The target is glutaredoxin from Actinomycetota.

Target sequence: MANPADLKKEPLVQIYSRQNCHLCQEAEGIVREVIKDLAFRLEIIYIDGDQELERLYGEEVPVTLINGAKHDYFRVDKKRFSEAILRQHQ

Starting minibinder sequence: NLSFLLHNLLFKRILYFMKDYKKQREAFLRLAEKAEDAAIASRFSEKKGPMVEERMERARRDGTEEEAAEDIVLLFERFLARQ

Predicted structure:
Amino acid sequence: MANPADLKKEPLVQIYSRQNCHLCQEAEGIVREVIKDLAFRLEIIYIDGDQELERLYGEEVPVTLINGAKHDYFRVDKKRFSEAILRQHQ
Amino acid sequence: NLSFLLHNLLFKRILYFMKDYKKQREAFLRLAEKAEDAAIASRFSEKKGPMVEERMERARRDGTEEEAAEDIVLLFERFLARQ
Repeated sequence: MANPADLKKEPLVQIYSRQNCHLCQEAEGIVREVIKDLAFRLEIIYIDGDQELERLYGEEVPVTLINGAKHDYFRVDKKRFSEAILRQHQ
Repeated sequence: NLSFLLHNLLFKRILYFMKDYKKQREAFLRLAEKAEDAAIASRFSEKKGPMVEERMERARRDGTEEEAAEDIVLLFERFLARQ
């Protein structure tokens, strides 16, 4: 994943998620609202059927990471998340 | 039985945290009763304790105690399902 395009300053947001998961859908929705106003890349990773990802994240989904660091689990607070994204741009 | 769970420091702190959230507290106690295992309580405390303590602290600062209580119940339920 280390190609020249990945050297941009935009933070990478990853959400480890599961199908048919209400908390996951709510967290994804908040993050998608914020992306309309703040620049970041978004990657949603579904753990369904992946034994290793289920082992790593299955009890805690949704898990939101910003640049590989855990930001929150279960929920995303719009203000807190927005502030975290803004700090990444500094 | 449930009595050994009440000697667990994390569980006591969780129950106190939930003192004003009867629905969540009752759900948590029902899960604890179903576990019926001191070793499971110890493993939950070891693996999830720091995460739970941090969330309870943040909830008090930002007023999200009910949400935190719901999430702790869900976390414990998911943990038990994988034991």

Nothing here is measured experimentally: both the structures and the effects on binding are computational predictions.

## Mutant 1: R58Q, L74N

Binder Arg58, in helix 4, forms a salt bridge with target Asp72 and lies against target Arg80. Binder Leu74, in helix 5, only grazes target Leu23. Substituting glutamine and asparagine is predicted to impair binding, so the starting design remains the parent. The mutant cannot be placed reliably on the target, but removing the charge that pairs with Asp72 is a plausible cause.

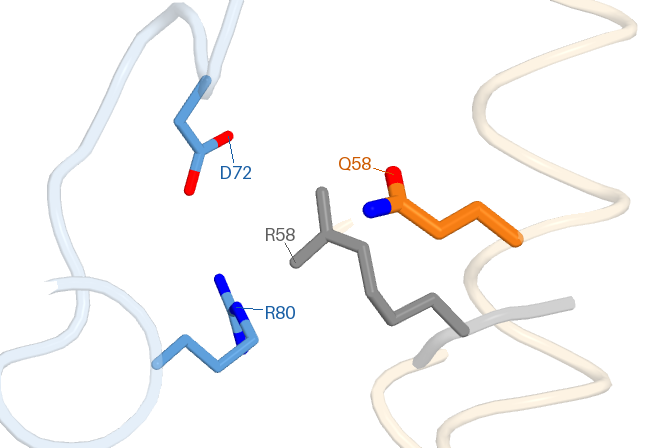
R58Q beside target Asp72 and Arg80, with the old side chain in gray, the new one in orange and target residues in blue. In every panel, a dashed line is a polar contact in that particular model; the text follows the consensus of the predictions, so the two can differ.

## Mutant 2: K48H, M51S

In binder helix 4, Lys48 pairs with target Glu59 and Glu60, while Met51 rests on target Glu60 and Tyr73. With histidine and serine in their places, predicted binding is much stronger, and this mutant becomes the parent.

His48 hydrogen-bonds to target Glu59 and sits against Glu60, which Ser51 just brushes. Binder Lys47 now forms a salt bridge with Glu59 and a hydrogen bond to the backbone of target Arg55, although binder Glu70 loses its bridge to target Arg75. The shorter side chains may let the helix settle better against the acidic pair; neither substitution can be credited alone.

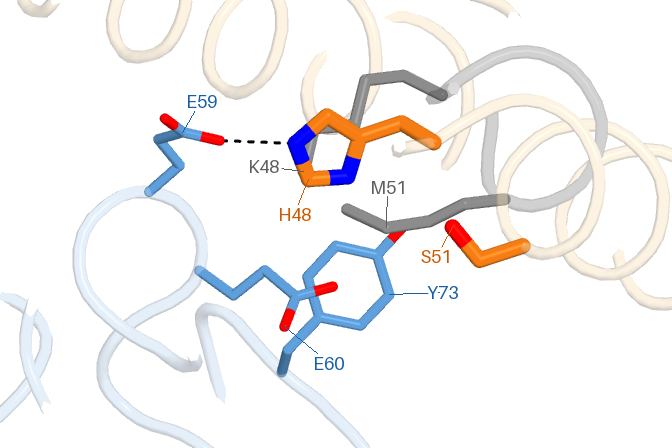
K48H and M51S with target Glu59, Glu60 and Tyr73.

## Mutant 3: K47W, R78L

Binder Lys47, in helix 4, engages target Glu59 and the backbone of target Arg55. Binder Arg78, in helix 5, hydrogen-bonds to the target backbone at Glu59 and Val61 and leans on target Phe74. The mutant is far inferior by the score and is set aside. No dependable bound structure emerges, perhaps because two hydrophobic side chains cannot replace these charged hydrogen-bond donors.

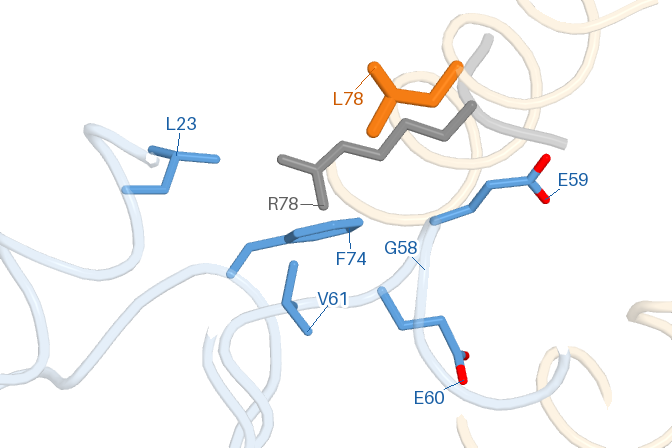
R78L among target Glu59, Glu60, Val61 and Phe74.

## Mutant 4: R55F, R58Y

Two arginines of binder helix 4 become aromatic. Arg55 lies on target Tyr73, near the like charge of target Arg75, and Arg58 pairs with target Asp72. The change is expected to reduce affinity greatly, and the parent stays. Phe55 contacts target Lys70, Asp72 and Tyr73, but Tyr58 finds no lasting partner, and binder Glu67 loses its bridge to target Arg75. The added packing apparently cannot repay the lost ion pairs.

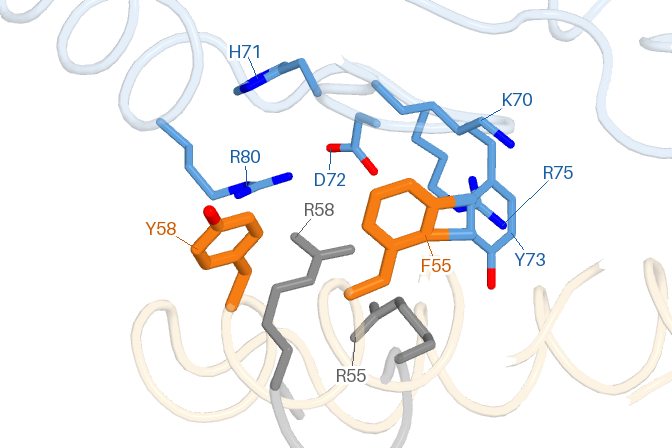
R55F and R58Y with target Lys70, Asp72, Tyr73 and Arg75.

## Mutant 5: R55D, T64E

Acids replace binder Arg55, which rests on target Tyr73, and binder Thr64, a loop residue that skims target Arg80. Predicted binding is much weaker, and neither substitution is kept. The mutant's placement is too uncertain to assign contacts. Although target Arg75 is near position 55, an aspartate may be too short to preserve the packing on Tyr73.

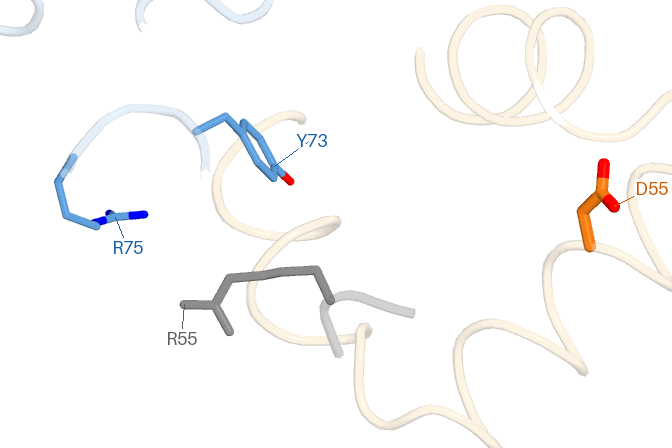
R55D laid onto the parent's pose, with target Tyr73 and Arg75.

## Mutant 6: H48Y, E67Q

Binder His48 contacts target Glu59 and Glu60, and binder Glu67, in helix 5, bridges to target Arg75 and Arg80. By the score, the mutant is inferior, so the parent stands. Tyr48 retains the hydrogen bond to Glu59, while Gln67 touches Arg75 without either salt bridge. Binder Lys47 also loses its bond to the target backbone. Neutralizing position 67 probably contributes to the decline.

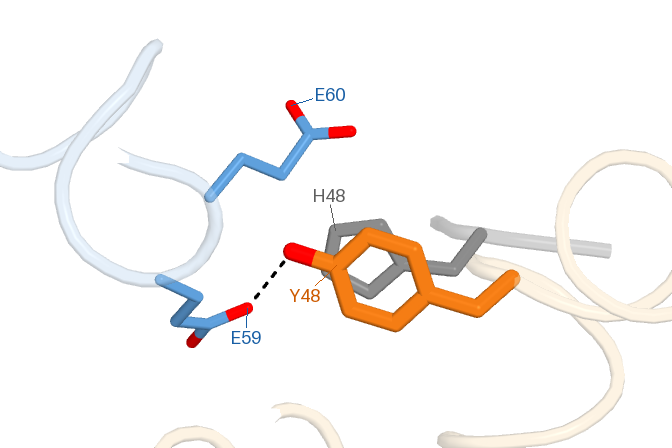
H48Y beside target Glu59 and Glu60.

## Mutant 7: E67Y, R82Q

Both substitutions lie in binder helix 5. Glu67 pairs with target Arg75 and Arg80; Arg82 pairs with target Glu54 and Glu59 and hydrogen-bonds to the Glu54 backbone. Together they are predicted to impair binding severely and are dropped. Tyr67 hydrogen-bonds to Arg75, and Gln82 merely rests on Glu59. Neutral side chains seem to be poor stand-ins at these two charged patches.

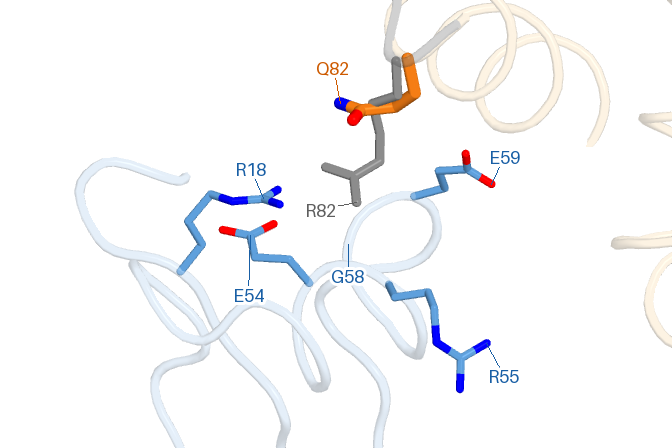
R82Q with target Arg18, Glu54, Gly58 and Glu59.

## Mutant 8: S51H, R58Q

Along binder helix 4, Ser51 lightly touches target Glu60 and Arg58 bridges to target Asp72. A large reduction in affinity is expected from these substitutions, leaving the parent in place. His51 reaches target Tyr73, whereas Gln58 only grazes target Arg80. As in mutant 4, aromatic packing does not appear to offset losing the Asp72 pairing.

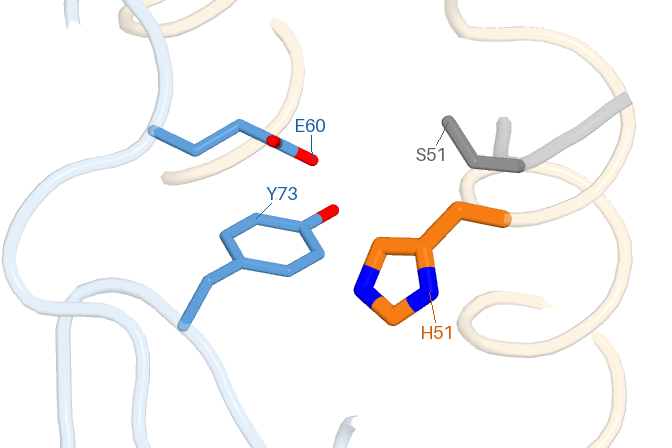
S51H with target Glu60 and Tyr73.

## Mutant 9: D71E, L75H

In binder helix 5, Asp71 and Leu75 both lie against target Phe74. Asp71 also bridges to target Arg75, and Leu75 touches target Glu59. The mutant proves far inferior by the score and is discarded. Glu71 keeps the bridge but leaves Phe74, while His75 contacts target Glu60, Tyr73 and Phe74. Binder Arg78 and Arg82 lose backbone bonds to target Glu59 and Glu54, respectively, suggesting that the helix sits differently.

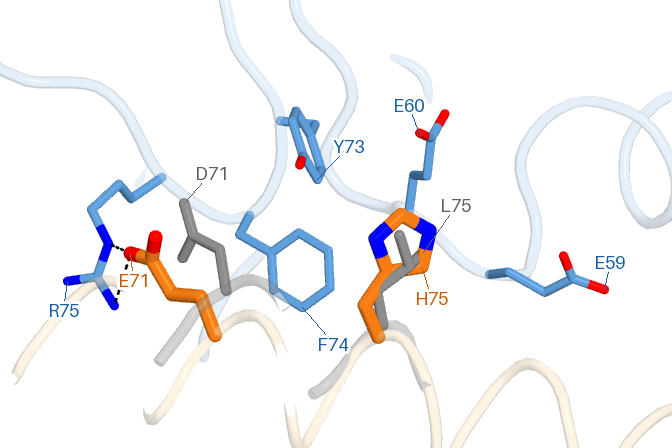
D71E and L75H among target Glu59, Glu60, Tyr73, Phe74 and Arg75.

## Mutant 10: L75F, F79W

Larger side chains replace binder Leu75 and Phe79, helix 5 neighbors that both contact target Glu59, with Leu75 also meeting target Phe74. Predicted binding is far weaker, and the parent is retained. Both new rings touch Glu59, but Phe75 trades Phe74 for target Glu60, which binder His48 no longer rests on. The extra bulk may disturb a close fit.

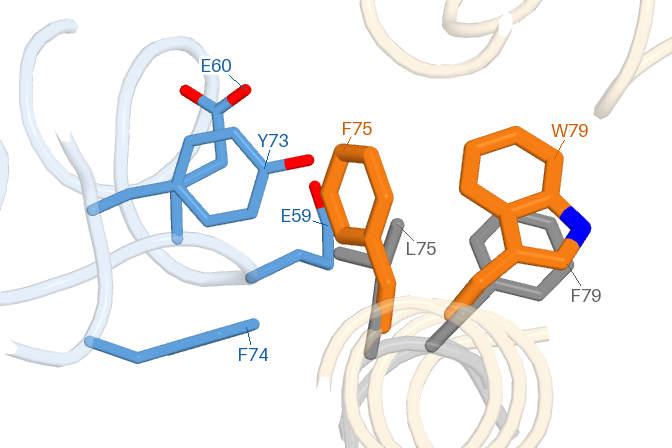
L75F and F79W with target Glu59, Glu60, Tyr73 and Phe74.

## Mutant 11: K47G, R78I

Binder Lys47 and Arg78 both hydrogen-bond to the target backbone, and Lys47 also pairs with target Glu59. Replacing them is expected to reduce affinity sharply, so the parent stays. Gly47 makes no persistent contact. Ile78 still lies against target Glu59 and Phe74, but its side chain cannot donate hydrogen bonds, and binder Arg82 loses its backbone bond too. Packing alone seems insufficient here.

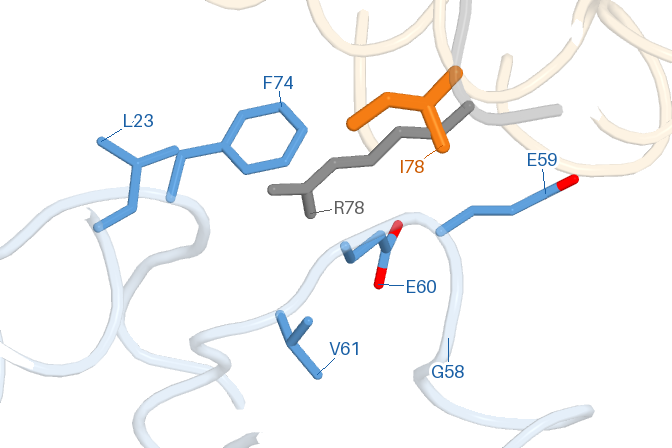
R78I among target Glu59, Glu60, Val61 and Phe74.

## Mutant 12: R60E, R61E

These substitutions reverse the charges of binder Arg60 and Arg61, helix 4 residues with no stable target contact. The result is inferior by the score and is not kept. Neither glutamate engages the target, and contacts even appear elsewhere, including a bridge from binder Glu70 to target Arg75. The contacts do not explain this outcome.

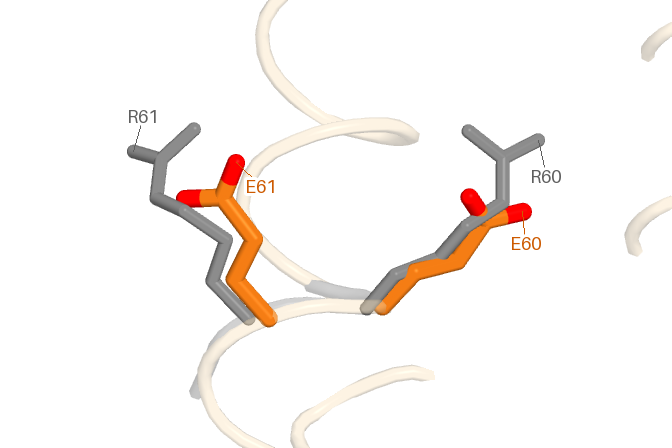
R60E and R61E, with the parent laid onto the mutant's pose and no target residue close enough to draw.

## Mutant 13: K12Q, P50E

Neither binder Lys12, in helix 2, nor Pro50, in helix 4, maintains contact with the target. Substituting them is predicted to improve binding, and this mutant becomes the parent. Gln12 and Glu50 also stay clear of the target, so direct contacts offer no explanation. Removing a proline may steady helix 4, which carries several interface residues, but its effect cannot be separated from that of K12Q.

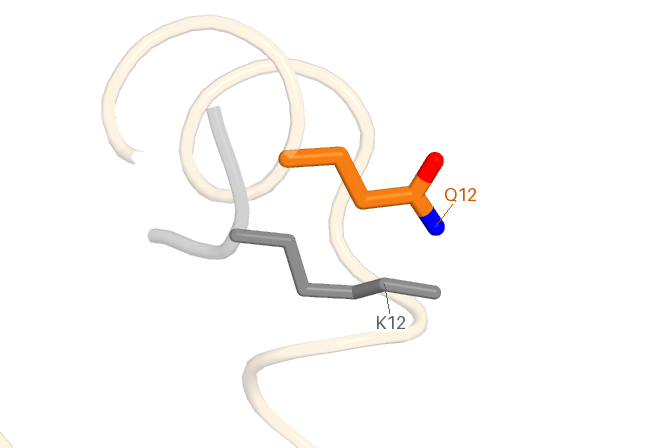
K12Q, with no target residue near enough to show.

## Mutant 14: R78V, R82H

From binder helix 5, Arg78 bonds to the target backbone at Glu59 and Val61, while Arg82 bridges to target Glu54 and Glu59. Predicted binding is much weaker than for the new parent, which is kept. Val78 only rests on Glu59, and His82 hydrogen-bonds to it without forming either bridge. Both probably lack the reach and charge that this acidic patch favors.

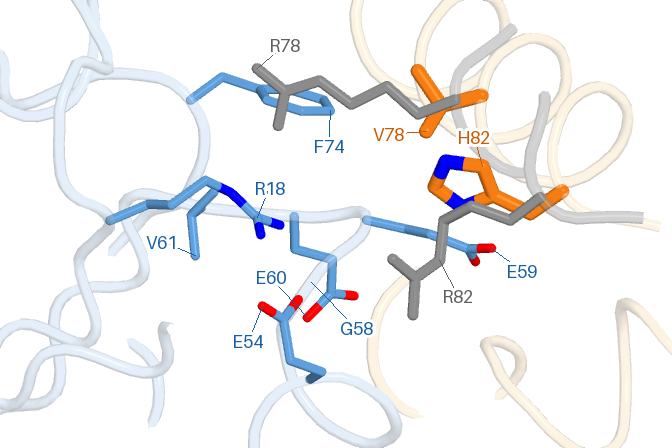
R78V and R82H with target Glu54, Glu59, Val61 and Phe74.

## Mutant 15: S51E, L74Y

In the current parent, Ser51 hydrogen-bonds to target Glu60, and Leu74 sits against target Phe74. These substitutions are predicted to impair binding greatly and are rejected. Glu51 gains a bridge to target Lys70 but lies near the like charge of Glu60. Tyr74 touches target Leu23 and Phe74, while binder Arg55 leaves target Tyr73. Repulsion and added bulk may outweigh the new contacts.

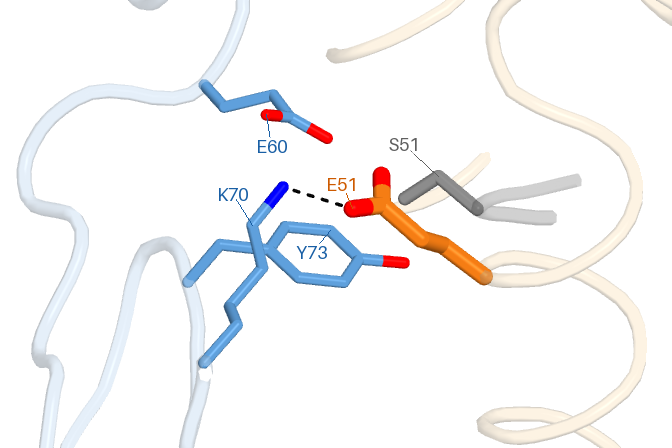
S51E with target Glu60, Lys70 and Tyr73.

## Mutant 16: R58W, R82E

Binder Arg58 pairs with target Asp72, and binder Arg82 with target Glu54 and Glu59. With tryptophan and glutamate there, the design is far inferior by the score, and the parent stands. Trp58 just skims target Arg80, and Glu82 lies against Glu59, acid beside acid. Losing salt bridges on both helices is the likely cost.

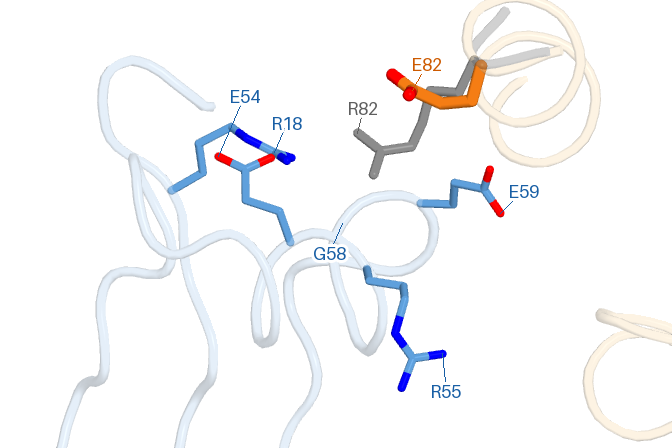
R82E with target Arg18, Glu54, Gly58 and Glu59.

## Mutant 17: E53Y, R55K

In binder helix 4, Glu53 has no regular target partner, while Arg55 rests on target Tyr73. The two substitutions are expected to reduce affinity substantially and are not carried forward. Tyr53 stays off the target. Lys55 keeps the Tyr73 contact and adds a bridge to target Asp72, but binder Ser51 loses its hydrogen bond to target Glu60. These shifts do not readily account for so large an effect.

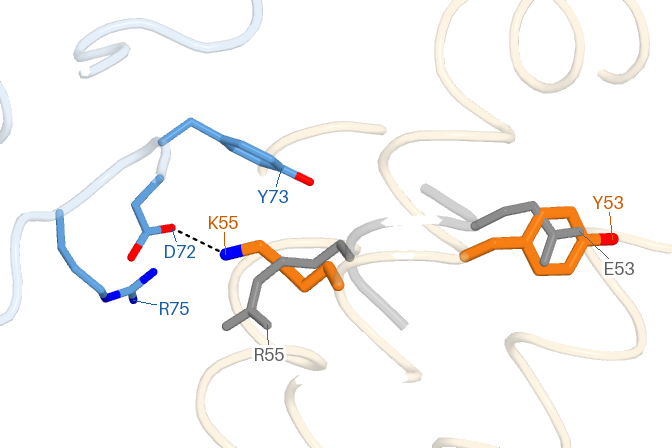
E53Y and R55K with target Asp72, Tyr73 and Arg75.

## Mutant 18: E67D, L74Y

In binder helix 5, Glu67 bridges to target Arg75 and Arg80, and Leu74 meets target Phe74. For this mutant, predicted binding is far weaker, so the parent remains. Asp67 touches Arg75 but forms neither bridge, Tyr74 stays on Phe74, and binder Ser51 loses its bond to target Glu60. Aspartate may simply be too short, although L74Y, shared with mutant 15, could also be responsible.

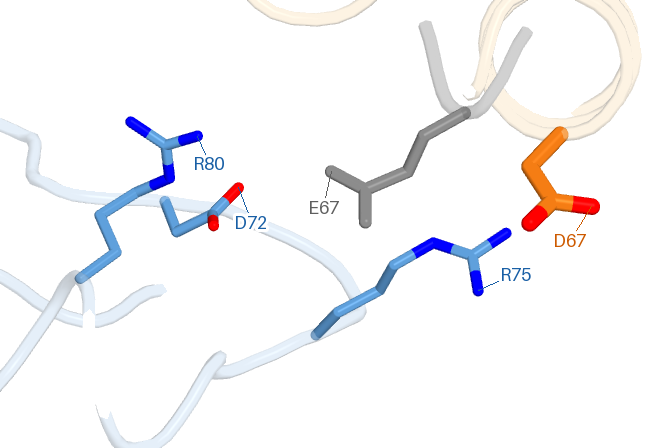
E67D with target Asp72, Arg75 and Arg80.

## What the predictions favor

The best design is mutant 13, which carries K12Q, K48H, P50E and M51S. It is far superior to the starting design by the score, and its interface is modelled with confidence.

Final sequence: NLSFLLHNLLFQRILYFMKDYKKQREAFLRLAEKAEDAAIASRFSEKHGESVEERMERARRDGTEEEAAEDIVLLFERFLARQ

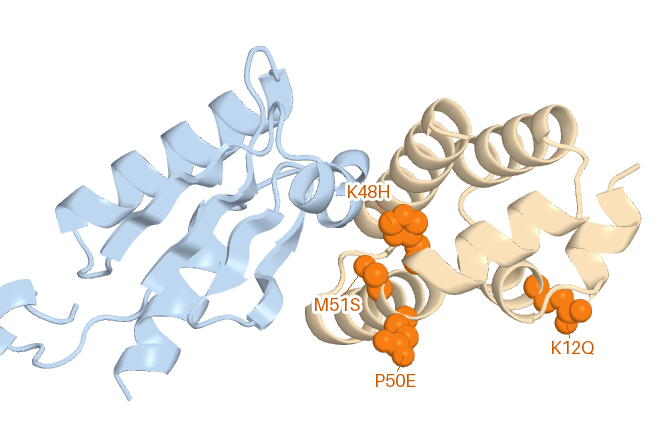
The final complex, with the target in pale blue, the binder in pale orange and side chains that differ from the start as orange spheres.

Binder helices 4 and 5 carry the modelled interface. Because the substitutions come in pairs, preferences at single positions are inferences. Facing the target stretch from Glu54 to Val61, the predictions favor long, positive hydrogen-bond donors: binder Lys47, Arg78 and Arg82. Beside them, the compact polar His48 and Ser51 suit target Glu59 and Glu60.

Further along, the favored binder offers Arg58 to target Asp72, Glu67 to target Arg75 and Arg80, and Asp71 to target Arg75. For packing, it keeps Leu74 and Leu75 on target Phe74, Phe79 on target Glu59, and its own Arg55 on target Tyr73. A helix 4 without proline may also help.

The predictions disfavor neutralizing or reversing the charged contacts, enlarging binder positions 51, 74, 75 and 79, and making positions 60 and 61 acidic. Even the charge-preserving R55K, E67D and D71E occur in mutants with much weaker predicted binding, suggesting that this target selects for side-chain length and shape as well as charge.